# A helical minibinder for an Apple domain-containing protein from Fusarium oxysporum

The binder covers a surface built from one face of a long helix and the loops beside it. The target helix offers an aspartate and a run of aliphatic side chains, while the loops and an adjoining strand present an exposed phenylalanine, an arginine, a glutamate and more nonpolar residues. The starting design, an 89-residue minibinder, meets this surface mainly with its first and third helices.

Target sequence: MTCAEEKEACLERETVLKAELASSKDQLAASQAECDSSRADSALLKDILQSNCTSQHTKYGMVAGTRYRFWCGRFHEPAGQRESHSTATMEACVKLCTSKPWCTMVLHGIFRETCQLYDRKVKIEATPPQSSVLWNSAVNDQA

Starting binder sequence: QSDAEAEALEDRLIELLAQILDDNPKVPPEAMSTLKNILERLYRFYDRRAARASDDGDSDSDADSDAAARIVRRFRRILEVLERMRRRQ

Folding the sequences together gives this model.
């Protein structure tokens, strides 16, 4: 085998490796885009199921002069439900709670637009142990 | 009775969605088929209600009709997202 033949074989191998590298880079970019799209779809799905609650998750908000802490897809164990209403939004459900001096916690289900009002006392800083994408919750700071 | 059947279908739909979201949202093909079947049955249920209200020349409560429409739109949006996720798998 001559030196010229070895050089030509090396250049051909380099061409093949460059093509393989370009293909691998394209595959990596496609995989990353697919992963980003999957994350965006998951976030959109959660937002649909929880009706805009995800931006308020674990945060505090004021409703008609009363401070609430919000959880999305989580709730403290529901007991002592005193009223059940139909409200299209979590905000409407929390407003109902604010209008009632006994109300300390709500659960809102977006699919049935169910608003459940409770007089249960819970620590506002406690993280709810139960989870369900169906239910969002809010606890007021009366204690 | 038929309201109870729709409620049971909604409960089943919501359980499946929760499982998908909890399990790092990959959509098994059998789950997608089940979701489509449930959604089609719910569409027929609400479509029959709308047809009856039209025949009577009287809408049911405006609030009930609006709620039904919102529910169907949410299901449609959710199904569209899930189908997109499934096609990527």
């Amino acid at each position: 085998m001559t030196c010229a033949e070895e050089k030509e074989a090396c250049l051909e191998r380099e061409t093949v490796l460059k093509a393989e590298l370009a293909s691998s880079k394209d595959q990596l970019a496609a995989s990353q885009a697919e992963c980003d799209s999957s994350r965006a779809d998951s976030a959109l799905l959660k937002d649909i199921l929880q009706s805009n609650c995800t931006s308020q998750h674990t945060k505090y908000g004021m409703v008609a002069g009363t401070r609430y802490r919000f959880w999305c897809g989580r709730f403290h164990e529901p007991a002592g439900q005193r009223e059940s209403h139909s409200t299209a939004t979590m905000e409407a459900c929390v407003k109902l709670c604010t209008s009632k001096p006994w109300c300390t916690m709500v659960l809102h289900g977006i699919f049935r637009e169910t608003c459940q009002l409770y007089d249960r006392k819970v620590k506002i800083e406690a993280t709810p142990p139960q989870s369900s994408v169906l239910w969002n919750s809010a606890v007021n700071d009366q204690a | 009775q038929s309201d109870a059947e729709a409620e049971a279908l909604e409960d089943r739909l919501i359980e499946l969605l929760a499982q998908i979201l909890d399990d790092n949202p990959k959509v098994p093909p059998e789950a997608m088929s089940t979701l489509k079947n449930i959604l089609e049955r719910l569409y027929r249920f609400y479509d029959r209600r709308a047809a009856r209200a039209s025949d009577d020349g009287d809408s049911d409560s405006d609030a009930d009709s609006d709620a039904a429409a919102r529910i169907v739109r949410r299901f449609r949006r959710i199904l569209e997202v899930l189908e997109r996720m499934r096609r990527r798998q």

Every structure and binding outcome here is computed, and none is measured. Each mutant is made from the working design, the best so far, and compared with it. All edits are in the binder.

## The target helix and the charged pair Arg112 and Glu113

The first mutant combines A18Q and I78E, and its predicted affinity decreases. In the starting design, binder Ala18 only grazes target Val133, whereas Ile78, on helix 3, rests against target Leu45, Ile48, Leu49 and Phe111. The mutant cannot be placed reliably on the target. Burying a carboxylate among those nonpolar side chains is a likely cost, although the two edits are not separated.

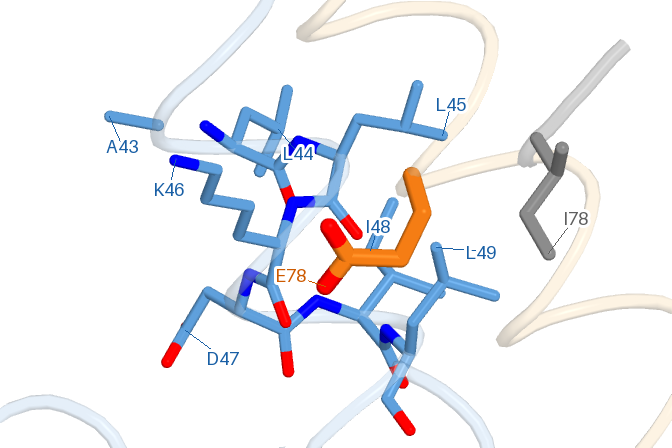
I78E overlaid on the earlier pose near target Leu45, Ile48 and Leu49, with the old side chain gray, the new one orange and target residues blue. Only one of the repeated predictions is pictured each time, with dashes for its possible hydrogen bonds; only those that persist from model to model count as bonds in the text.

R70F is predicted to impair binding. Binder Arg70, on helix 3, forms a salt bridge with target Glu113, which a phenyl ring cannot do. The mutant's placement is uncertain, but the loss of that charge pair is a plausible cause.

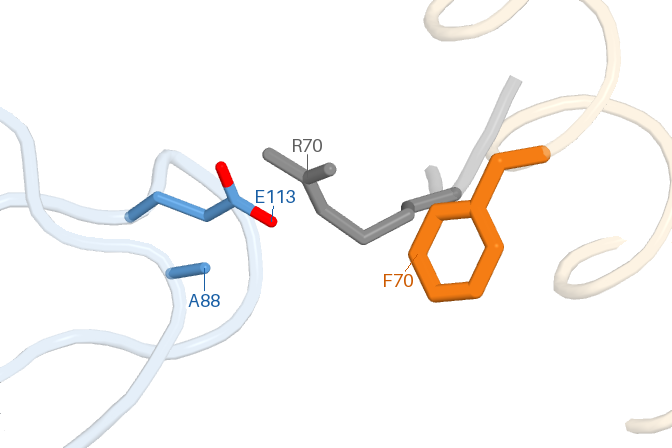
R70F overlaid on the earlier pose, with target Ala88 and Glu113.

With R74V, the design ranks worse. One turn further along, binder Arg74 pairs with target Glu113, lies against Ile110 and donates a hydrogen bond to the Ile110 backbone. Valine is short and offers neither polar interaction, which may be why no dependable binding arrangement emerges.

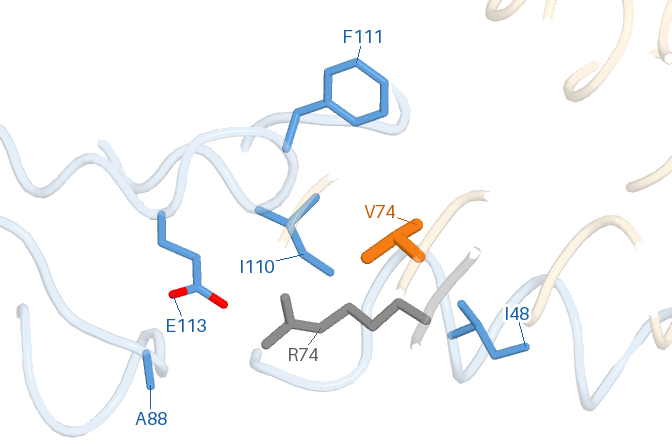
R74V beside target Ile110, Phe111 and Glu113.

E7Q leaves predicted affinity essentially unchanged. Binder Glu7, early in helix 1, lies against target Arg112 and forms a salt bridge with it, and glutamine substitutes a hydrogen bond. This charge seems dispensable, perhaps because binder Glu10 and Asp11 also pair with that arginine. The working design keeps Glu7.

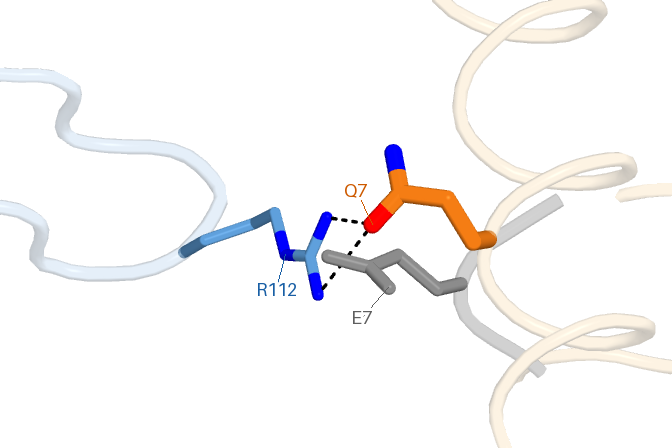
E7Q beside target Arg112.

Together, E10W and R70N are expected to reduce affinity. Binder Glu10 pairs with target Arg112 and binder Arg70 with target Glu113, so this mutant removes a partner from each of two neighboring charges. Its pose is unresolved, and either edit could be responsible.

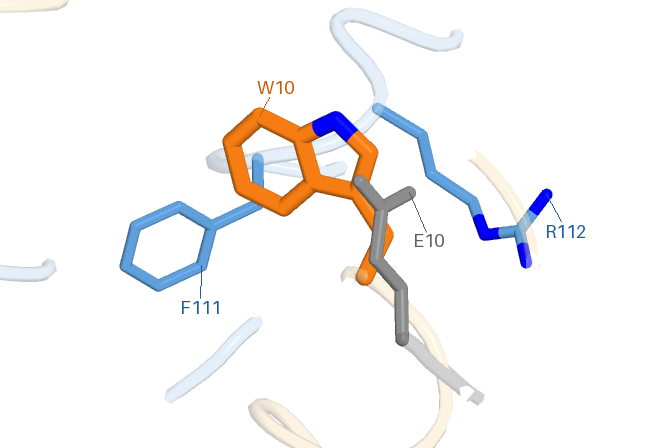
E10W beside target Phe111 and Arg112.

## Around target Val133 and Leu45

The mutant carrying A18Q and P25Y is predicted to improve binding. Where binder Ala18 only brushes target Val133, Gln18 lies against it and hydrogen-bonds to its backbone. Binder Pro25, in the loop after helix 1, has no lasting contact, but Tyr25 reaches target Ser42 and Leu45. Binder Leu21 meanwhile loses touch with target Lys46.

An amide suits an exposed backbone group, and an aromatic ring can cover a leucine, so both edits may contribute. The result also points to I78E as the likelier liability in the first mutant. Gln18 and Tyr25 enter the working design.

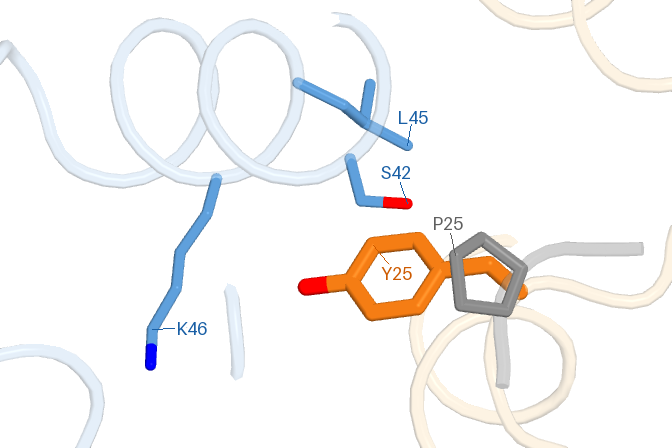
P25Y beside target Ser42, Leu45 and Lys46.

## Helix 3 and its target partners

Predicted affinity decreases sharply when R70H is paired with R77Y. Binder Arg70 reaches target Glu113, and Arg77 lies along target Ile48. Histidine is shorter than arginine and mostly neutral, and tyrosine trades a flexible chain for a rigid ring. With no trustworthy pose, the two effects cannot be told apart.

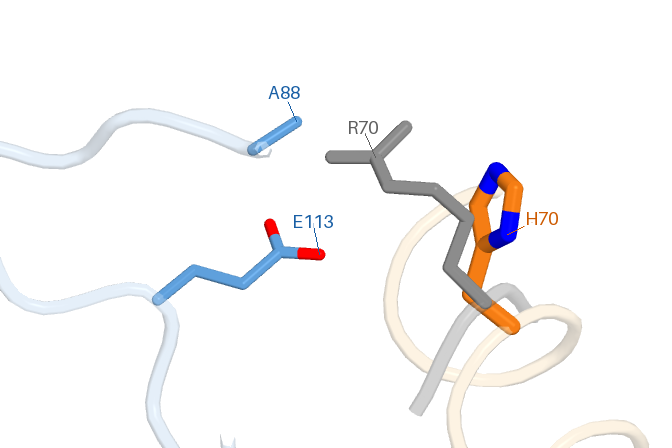
R70H overlaid on the earlier pose, with target Ala88 and Glu113.

Y25L with R74L ranks far worse. The mutant gives up the binder ring that covers target Ser42 and Leu45, along with the arginine that engages target Ile110 and Glu113, and it finds no clear position. Leucine, like valine, lacks the polar tip of Arg74, though the loop edit may add to the loss.

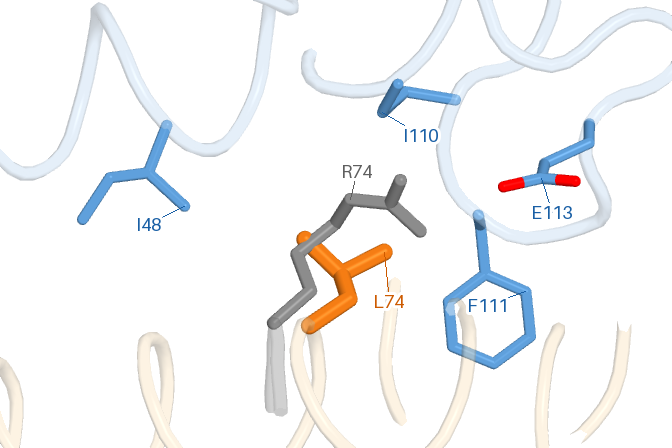
R74L overlaid on the earlier pose, with target Ile110, Phe111 and Glu113.

R70K and I71M together are expected to reduce affinity greatly. Binder Ile71 has only marginal contact with target Phe111, and lysine retains the positive charge with which Arg70 meets target Glu113, yet the mutant has no reliable pose. Arginine's reach and forked tip may matter, or methionine may disturb local packing.

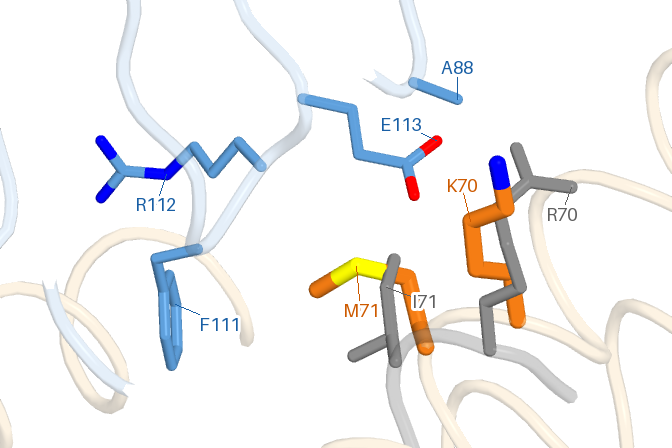
R70K and I71M overlaid on the earlier pose, with target Ala88, Phe111, Arg112 and Glu113.

R84A lowers predicted affinity. Near the end of helix 3, binder Arg84 lies against target Asp41 and forms a salt bridge with it, while alanine scarcely reaches it. The pairing appears useful even though binder Arg88 also engages this aspartate.

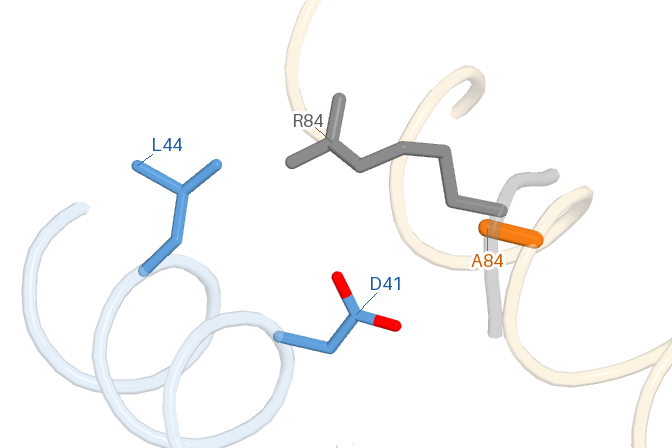
R84A beside target Asp41 and Leu44.

## The loop bearing target Phe111

F75K is predicted to impair binding severely. Binder Phe75, on helix 3, sits against target Phe111. Lysine removes this aromatic contact and probably puts a charge where it is poorly solvated, though the mutant's placement is too uncertain to show this.

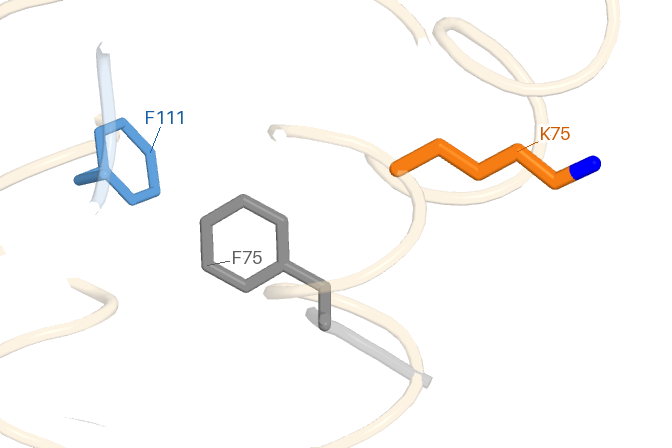
F75K overlaid on the earlier pose, with target Phe111.

For E10L, predicted affinity falls steeply. In the working design, binder Glu10 touches target Phe111 and Arg112 and forms a salt bridge with the latter. Leucine might seem a good neighbor for phenylalanine, but no convincing pose results. Unlike position 7, this position seems to need its carboxylate.

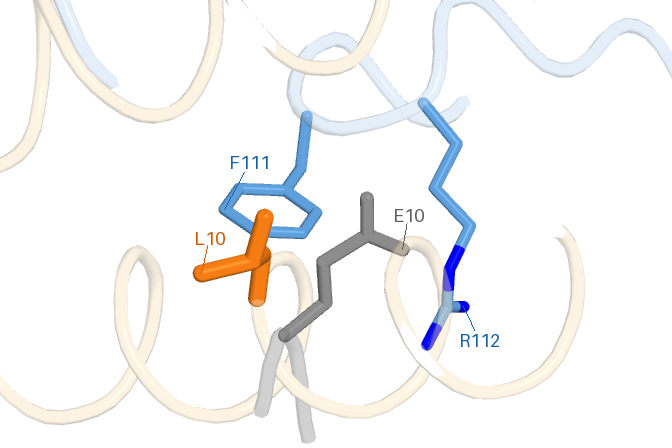
E10L overlaid on the earlier pose, with target Phe111 and Arg112.

A mutant with D11N and R70F ranks worse. The edits remove the charges that pair binder Asp11 with target Arg112 and binder Arg70 with target Glu113, and the complex is poorly defined. Since R70F alone is already unfavorable, this says little about Asp11.

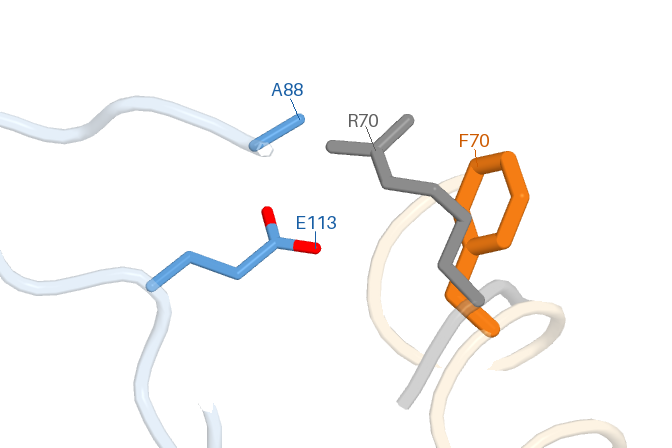
R70F overlaid on the earlier pose, with target Ala88 and Glu113.

Combining L13P with A67N is expected to reduce affinity substantially. Binder Leu13 only skims target Phe111, as binder Ala67 does target Glu113, so lost contacts hardly explain the result. No firm pose emerges. Proline may distort helix 1, and asparagine also favors helices less than alanine does.

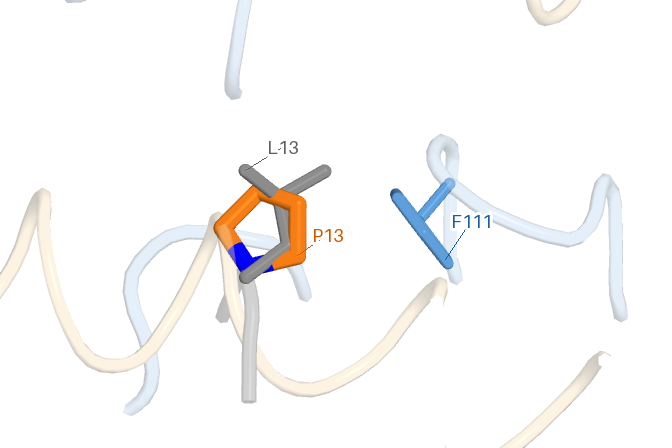
L13P overlaid on the earlier pose, with target Phe111.

## Helix 1 between target Phe111 and Trp135

I14G ranks far better. Binder Ile14 lies against target Phe111 and Leu134, whereas glycine only brushes Val133 and Leu134. The gains appear around it: binder Leu9 now meets target Phe111, Glu10 meets Trp135, and Leu13 meets Leu134. The branched isoleucine may act as a spacer whose removal lets helix 1 settle into a better fit, outweighing glycine's usual cost in a helix. Gly14 joins the working design.

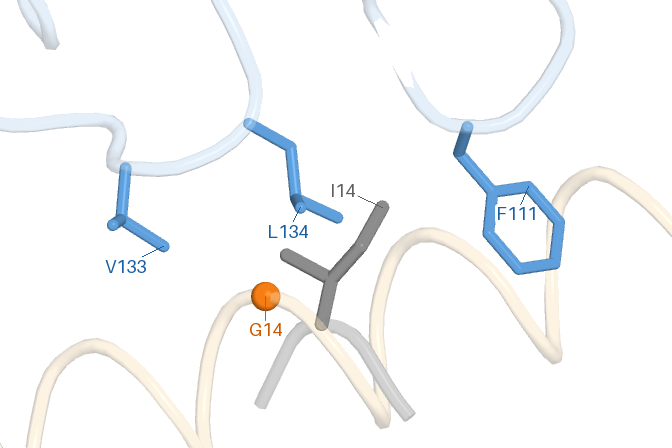
I14G beside target Phe111, Val133 and Leu134.

With E10V and R88S, predicted affinity decreases greatly. Binder Glu10 now lies against target Phe111 and Trp135, while Val10 touches Phe111 and Arg112 instead. Binder Arg88 contacts target Ser37 and pairs with Asp41, but serine holds neither.

Elsewhere, binder Leu9 and Leu13 lose their recent contacts, binder Ile71 gains one with target Phe111, and binder Arg49 comes close to the like-charged target Arg112. Helix 1 seems to shift out of its improved fit, although neither edit can be blamed alone.

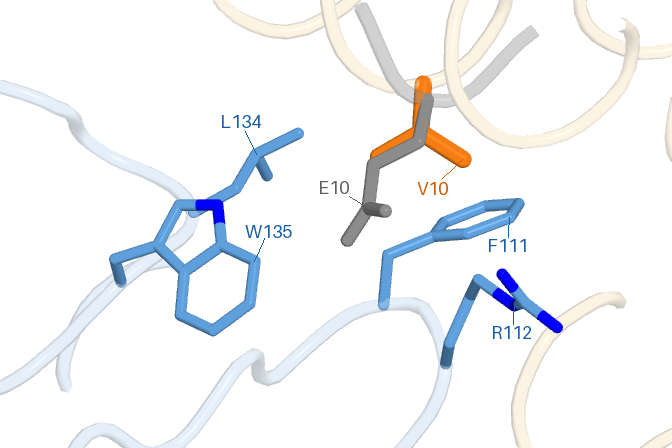
E10V beside target Phe111, Arg112, Leu134 and Trp135.

L13F and Y46F together are expected to enhance affinity. Binder Phe13 keeps the partners of Leu13, target Phe111 and Leu134, and may fill the space between them better. On helix 2, binder Tyr46 grazes target Phe111 and Arg112, while Phe46 has no persistent target contact. Binder Leu17 takes over from Leu21 against target Leu49, and binder Arg74 loses a contact with target Ile48. The contacts do not reveal which edit helps, and both pass into the working design.

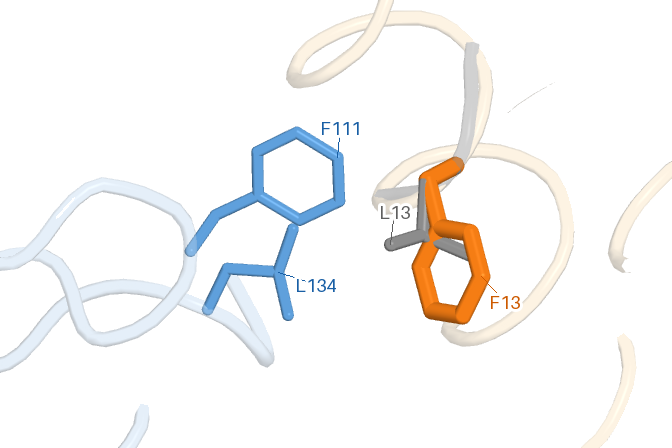
L13F beside target Phe111 and Leu134.

## Target Ile110 and Glu113

R74N is predicted to impair binding. Binder Asn74 makes only glancing contact with target Ile48, Ile110 and Glu113, without the arginine's salt bridge or backbone hydrogen bond. Binder Arg70 also loses its contact with target Ala88. Taken with the valine and leucine mutants, this suggests that the position needs length and positive charge, which a short polar side chain cannot supply.

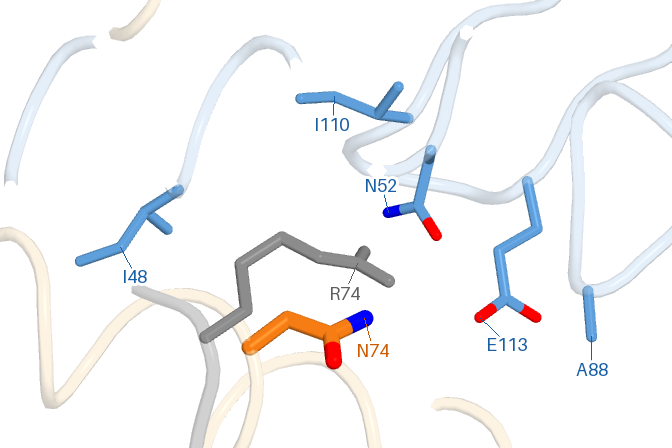
R74N beside target Ile48, Ile110 and Glu113.

## The whole interface

The best design overall carries L13F, I14G, A18Q, P25Y and Y46F. It ranks far better than the starting design, and its interface is predicted with confidence.

Final binder sequence: QSDAEAEALEDRFGELLQQILDDNYKVPPEAMSTLKNILERLYRFFDRRAARASDDGDSDSDADSDAAARIVRRFRRILEVLERMRRRQ

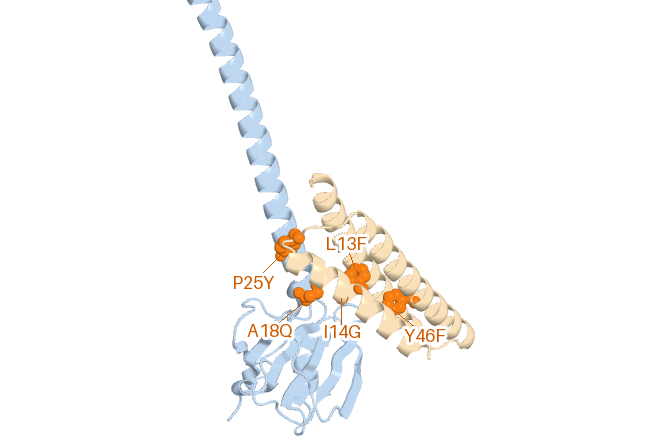
The final complex, with the target pale blue, the binder pale orange and side chains that differ from the start as orange spheres.

The predictions favor a nonpolar cradle for target Phe111, formed by binder Leu9, Phe13, Leu39, Leu42 and Phe75, with Phe13 and Phe75 also covering target Leu134. Binder Leu17, Tyr25, Ile78 and Val81 cover the leucines and isoleucine of the target helix, and Gln18 supplies an amide for the backbone of target Val133. At binder position 14, glycine is strongly preferred to isoleucine, apparently because it lets neighboring residues reach the target.

Around this core, the predictions favor complementary charges: binder Glu10 for target Arg112, long arginines at 70 and 74 for target Glu113, and Arg84 for target Asp41, which Arg88 also engages. The charge at position 7 appears optional. They disfavor nonpolar replacements for Glu10 and shorter or neutral replacements for the arginines at 70, 74 and 84. A charge at position 75 is also best avoided, as are, on the less direct evidence of paired edits, a charge at 78 and a proline within helix 1.